Nanobody substitutions against a plant lipid transfer protein family target

The target is a bifunctional inhibitor/plant lipid transfer protein/seed storage helical domain-containing protein from Andropogoneae.

Target sequence: MMYTKVILRLMAFSLVFSMLVTHQACGEEDCYEDKEAVKSRCKKSINIVGNFVEPTAKCCEKVRASNMACICRKITAKEQLLVLSVVKLVQVARKCGNPVAAGSKCGIWTIPPAVGAQA

Starting nanobody, numbered sequentially along the chain: EVQLVESGGGVVQPGGSLRLSCVASRIIVSLAVMAWYRQTPGNQRDWLATILPSGKTYYADSVKGRFTVSRDNAKNTVYLQMNSLRPEDTALYYCRDPLGDYWGQGTLVTVSS

A model of the two together, with the target as the first chain:
Amino acid sequence: MMYTKVILRLMAFSLVFSMLVTHQACGEEDCYEDKEAVKSRCKKSINIVGNFVEPTAKCCEKVRASNMACICRKITAKEQLLVLSVVKLVQVARKCGNPVAAGSKCGIWTIPPAVGAQA
Amino acid sequence: EVQLVESGGGVVQPGGSLRLSCVASRIIVSLAVMAWYRQTPGNQRDWLATILPSGKTYYADSVKGRFTVSRDNAKNTVYLQMNSLRPEDTALYYCRDPLGDYWGQGTLVTVSS
């Protein structure tokens, strides 16, 4: 009797956790890990400080394997102010052969036609 | 459109000091990443210093200890204090908003005996 109630409560907690994870997984979570990897591998080329540095082969490998438009939509205001230059990020995407479309946003910045890919 | 106007350039002897000013419009300097660059003829613009919205500052090795970037939020102005100036500091100095890719017109600094 008591074991049955405990088991039902444990199963209910597990079910609630599964539903919460599934609910939170809705949307554009697919590129979050890619965003963090691009931030890490391309750090020198997208640094908010200093001269532009040409992207390395490791940076470009990750950029080509990533949905850069999705990454641009996931750039937070804090990241754009403190960590990375969205202008440099879009330039890196272009130099790596995976440009982001002109007219779309990267963070709060709208990509001009001269910088982005034509749709 | 963002406008950046540099001033304070001039002629100074080696070892001297100058303070450059960059007055901004249509951008709030306290909420922006602001930077100083310089350029000599035939060369690309070279980064010198950056000030973040937090007030954190960064410097190129060539100017670290001699140059100080600061801002006056009430005047919407960014400063570059240049001390212990050398002949190789002779250049056209630019203020920049790297996030919006905006440049000022530049102010000329000449360091010569």

All structures and binding effects described here are computed predictions, not measurements.

1. Candidate Y58N is expected to be a weaker binder than the starting baseline. Tyr58, in the nanobody's CDR2, rests against target Val49, whereas with asparagine no reliable complex is modelled. A polar amide may be a poor neighbour for valine, but the lost contact alone does not establish the cause.

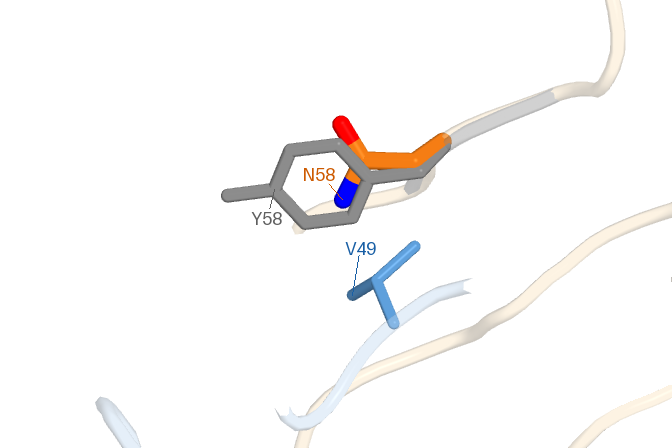
Y58N laid onto the baseline pose near target Val49, with the old side chain gray, the new one orange and target residues blue. Only one of the repeated predictions is pictured each time, with dashes for its possible hydrogen bonds; the discussion ignores those that don't recur across predictions.

2. D101N leaves predicted binding about where it was, and the baseline stands. Neither aspartate nor asparagine at this CDR3 position keeps a consistent contact with the target, which probably explains why removing the charge matters little here.

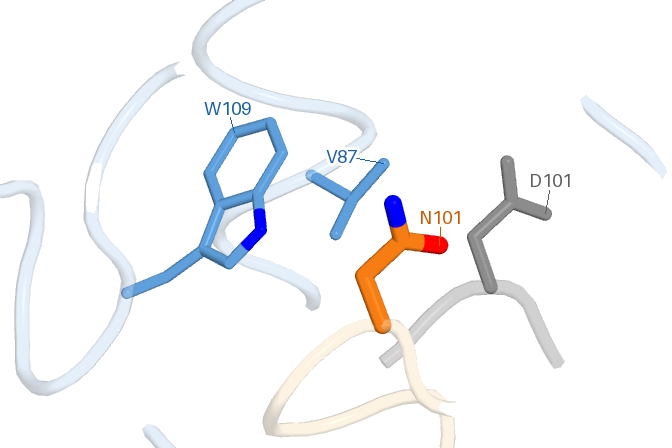
D101N with target Val87 and Trp109.

3. Candidate L31I/V33E is expected to bind more weakly and is dropped. In CDR1, Leu31 grazes target Leu81 and Val33 packs against target Ile48; the candidate has no dependable placement. A carboxylate beside isoleucine is plausibly unfavorable, though the two substitutions cannot be judged separately.

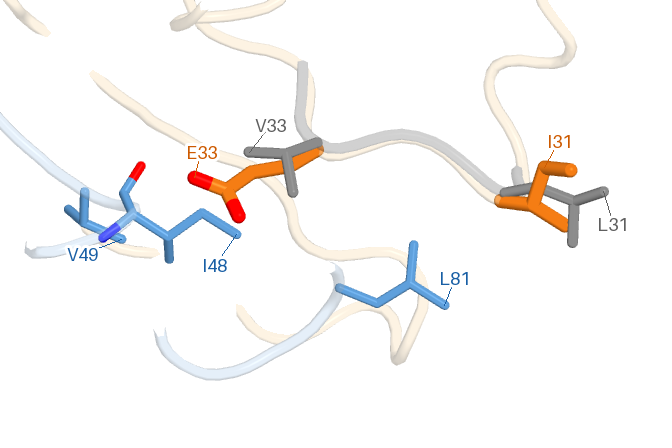
L31I/V33E laid onto the baseline pose, with target Ile48, Val49 and Leu81.

4. With L52Q/L99K, a weaker binder is expected, so the baseline is unchanged. Leu52 in CDR2 lightly touches target Ile48 and Leu81, while Leu99 in CDR3 brushes target Ile48, Gln80 and Val87. The candidate's position on the target is uncertain. An amide and a charge may suit this largely nonpolar surface poorly, but either could be responsible.

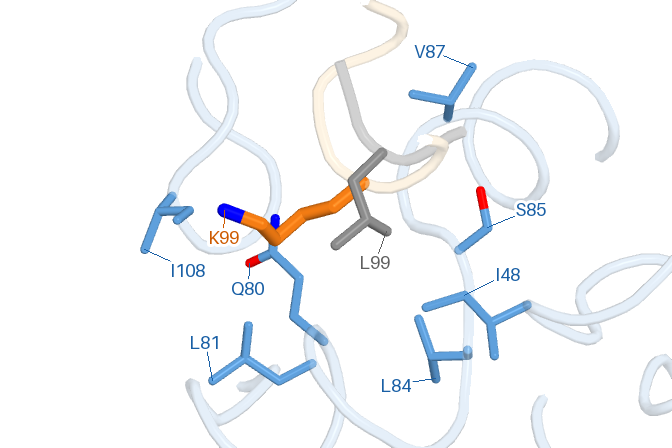
L99K with target residues including Ile48, Gln80, Leu81 and Val87.

5. P53L/L99Q is expected to be a stronger binder and becomes the baseline. In CDR2, Pro53 only skims target Leu81, whereas the longer leucine packs against it. Gln99 gives up the faint contact with target Ile48 and lightly touches Gln80, Leu81, Val86, Val87 and Trp109. Better hydrophobic packing at 53 is a reasonable explanation, although the gain belongs to the pair.

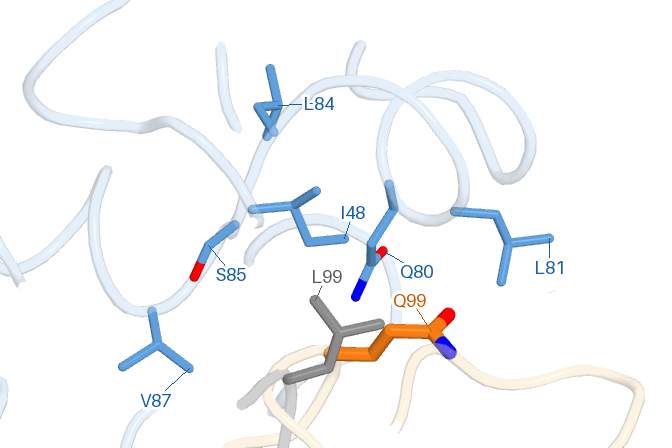
L99Q with target residues including Gln80, Leu81, Leu84 and Val87.

6. L52W gives what is expected to be a weaker binder, and it is set aside. Baseline Leu52 just reaches target Ile48 and Val49 in their loop, but tryptophan yields no convincing bound arrangement. Its double ring may be too bulky for the available space.

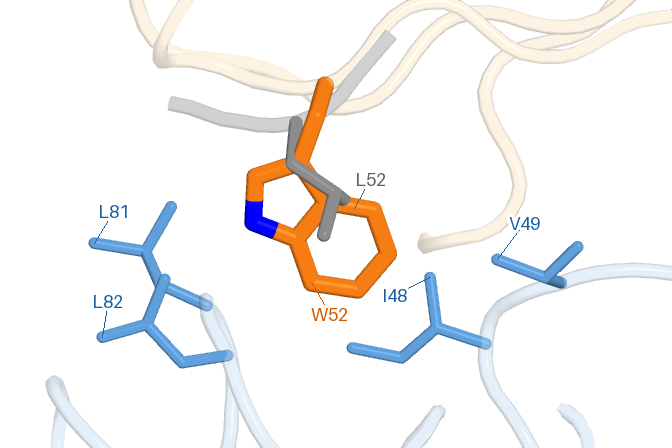
L52W with target Ile48, Val49, Leu81 and Leu82.

7. For P98L, binding is expected to be essentially unchanged, and proline stays. Pro98 in CDR3 brushes target Ser85 and Val87, while leucine brushes Ile48 and Val87. One marginal contact replaces another, so the larger side chain seems to add little.

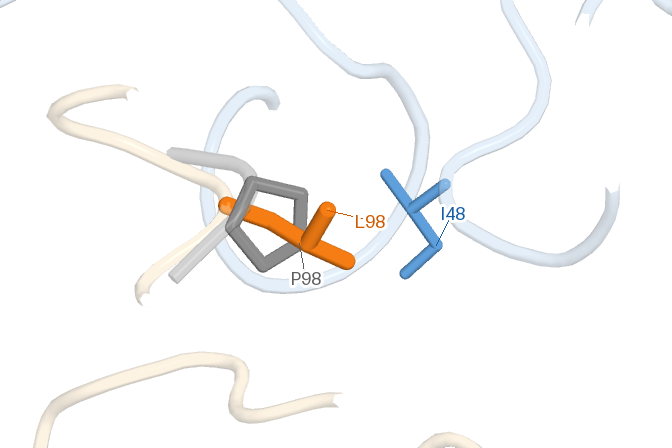
P98L with target Ile48.

8. Candidate V33P is expected to bind about as well as the baseline and is not adopted. Valine and proline both pack against target Ile48, suggesting that either compact, nonpolar side chain serves at this CDR1 position.

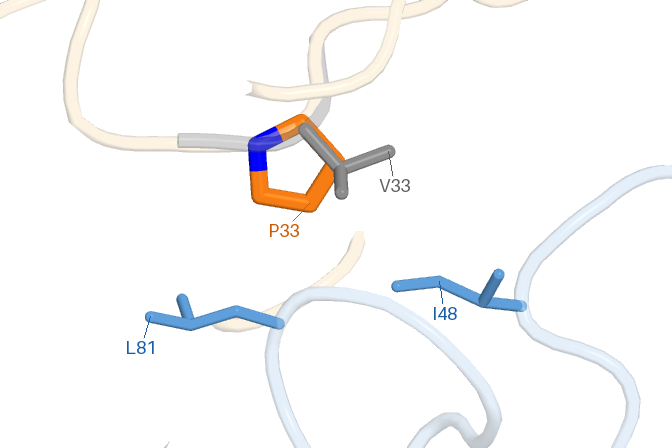
V33P with target Ile48 and Leu81.

9. L53D is expected to weaken binding, so leucine is retained. Leu53 sits against helical Leu81 of the target, while aspartate only grazes Leu81 and Leu82. A short, charged side chain probably covers these leucines poorly and is costly to strip of water.

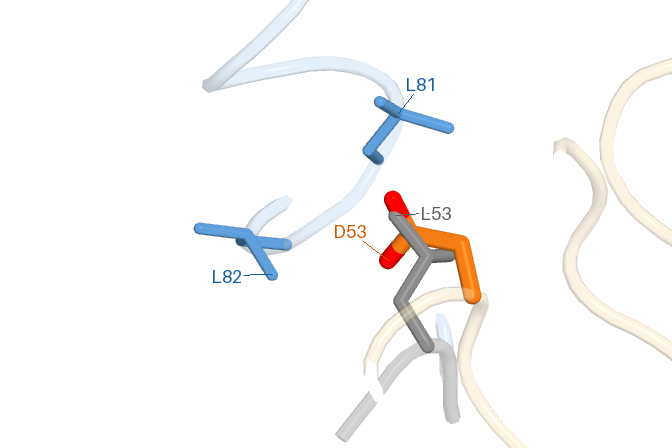
L53D with target Leu81 and Leu82.

10. With G100L, a much stronger binder is expected, and it takes over as the baseline. Gly100 in CDR3 has only glancing contact with target Val87 and Trp109. Leucine packs against target Ile108 and forms a backbone hydrogen bond with Trp109, which lies in a strand. The new side chain likely buries nonpolar surface while steadying the loop for that bond.

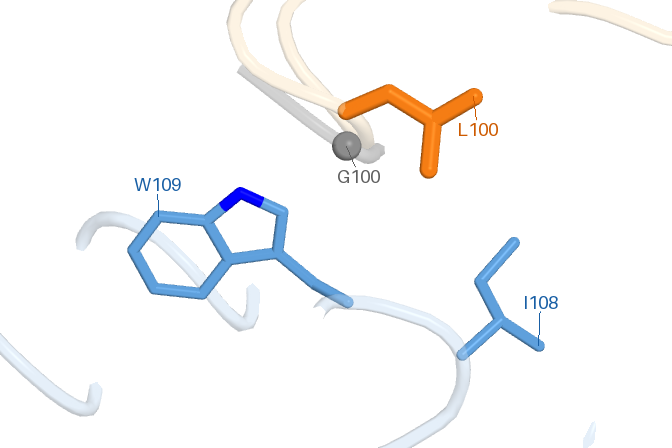
G100L with target Ile108 and Trp109.

11. L100P is expected to be a weaker binder and is not kept. Proline packs against target Trp109, but the Ile108 contact and the backbone hydrogen bond disappear. Nanobody Asp101, which leans on Trp109 in this baseline, loses that contact too. Proline has no backbone NH and restricts the chain, either of which could upset this arrangement.

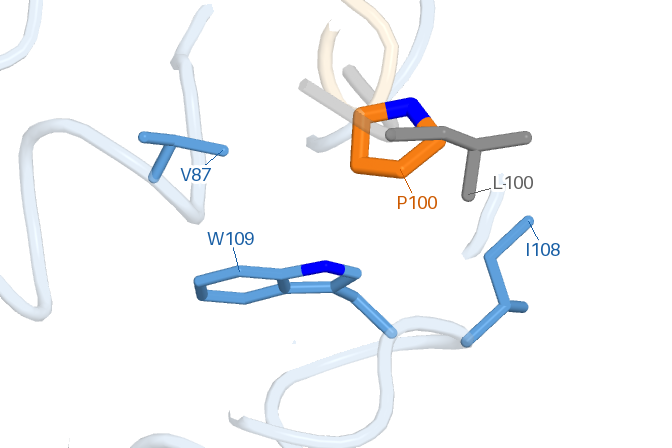
L100P with target Val87, Ile108 and Trp109.

12. Q99F is expected to bind far more weakly, and glutamine remains. In this baseline, Gln99 hydrogen-bonds to the backbone of target Gln80 and packs against Leu81. Phenylalanine lies against Gln80 and Ile108, but its ring cannot make that bond. Nanobody Leu100 also loses target Ile108, and Asp101 loses Trp109, suggesting that the ring displaces its CDR3 neighbours.

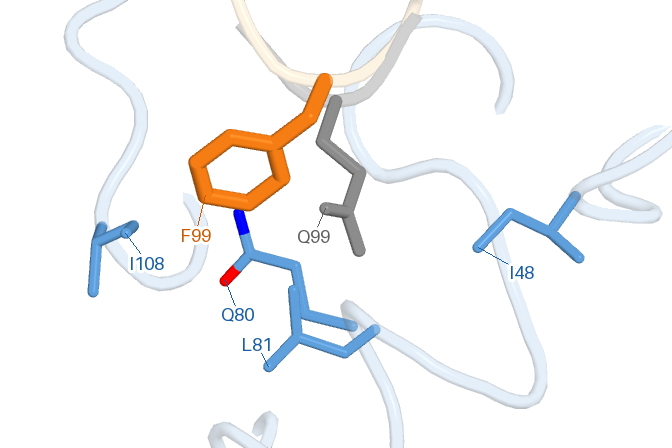
Q99F with target Ile48, Gln80, Leu81 and Ile108.

13. For Y58A, a comparable binder is expected, and the baseline keeps tyrosine. Packing against target Val49 shrinks to a light touch, so the ring appears dispensable here. Lost packing is therefore a doubtful explanation for Y58N, where asparagine itself or the earlier baseline may have mattered.

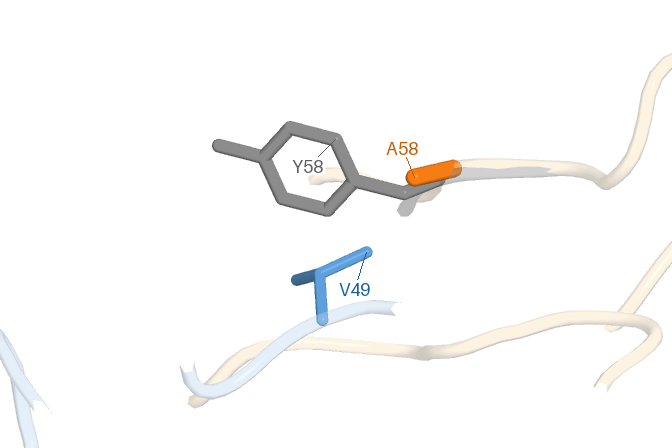
Y58A with target Val49.

14. Candidate D101E is expected to be a much weaker binder and is discarded. Asp101 now packs against target Val87 and Trp109, and glutamate keeps only Trp109. Nanobody Gln99 gains a hydrogen bond to target Gln80, but Leu100 loses both its Ile108 packing and its backbone bond to Trp109. With the charge unchanged, the extra length probably shifts the loop. The neutral result for D101N came before this position engaged the target.

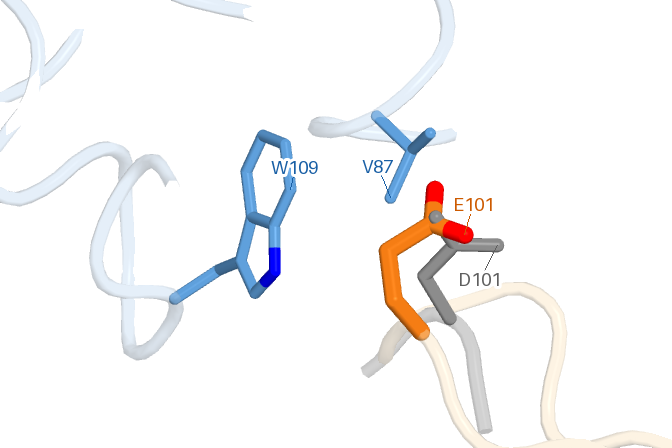
D101E with target Val87 and Trp109.

15. R96K/L100G is expected to reduce binding sharply and is not carried forward. Arg96 in CDR3 grazes target Val87, while lysine makes no lasting contact. Gly100 gives up the Ile108 packing and Trp109 hydrogen bond for faint contacts with Val87 and Trp109. Undoing G100L likely accounts for much of the loss, though R96K is not tested alone.

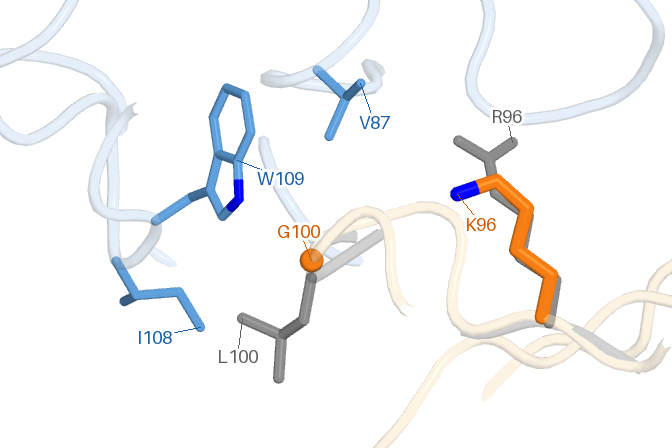
R96K/L100G with target Val87, Ile108 and Trp109.

16. L52F is expected to be a stronger binder and becomes the baseline. Where Leu52 only brushes target Ile48 and Val49, phenylalanine packs against both. A single ring seems to fill space that leucine leaves open without the bulk of tryptophan, although L52W was tried on an earlier baseline.

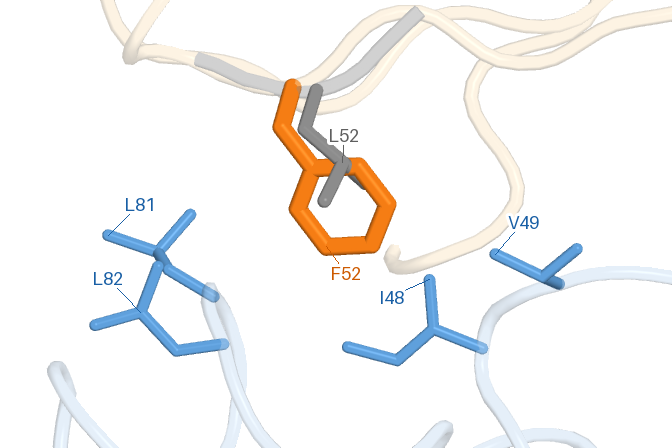
L52F with target Ile48, Val49, Leu81 and Leu82.

The best design overall carries L52F/P53L/L99Q/G100L. It has a confidently modelled interface and is expected to be a much stronger binder than the starting nanobody.

Final sequence: EVQLVESGGGVVQPGGSLRLSCVASRIIVSLAVMAWYRQTPGNQRDWLATIFLSGKTYYADSVKGRFTVSRDNAKNTVYLQMNSLRPEDTALYYCRDPQLDYWGQGTLVTVSS

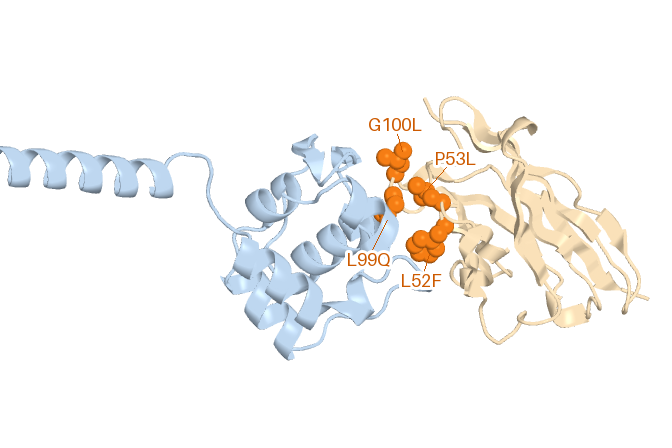
The final complex, with the target pale blue, the nanobody pale orange and the side chains that differ from the start as orange spheres.

The predictions favor nonpolar cover for the target's Ile48–Val49 loop and helical Leu81. Nanobody Phe52 packs against Ile48 and Val49, Thr50 and Tyr58 meet Val49, and Leu53 covers Leu81. Alanine is tolerated at 58, as is proline at 33. In the framework, Asp46 hydrogen-bonds to target Asn51, while Trp47 packs along Val49 to Asn51 and makes a backbone hydrogen bond with Asn51. Both are present from the start and never varied, so their contribution is untested.

In CDR3, the predictions favor a close fit at three consecutive positions. Gln99 supplies a neutral polar side chain that bonds to the backbone of target Gln80, Leu84 and Val86 in the final model. Leu100, the largest single predicted gain, offers a hydrophobic side chain to target Ile108 and Trp109 and a backbone hydrogen bond to Trp109. The short Asp101 fits against target Val87 and Trp109.

The predictions disfavor tryptophan at 52, aspartate at 53, phenylalanine at 99, glycine or proline at 100, glutamate at 101 and, on the starting design, asparagine at 58. Glutamate at 33, glutamine at 52 and lysine at 99 are suspect, but appear only in paired substitutions. Above all, they favor keeping nanobody Leu100 seated against target Ile108 and Trp109, since every candidate that loses its Ile108 contact is expected to bind more weakly.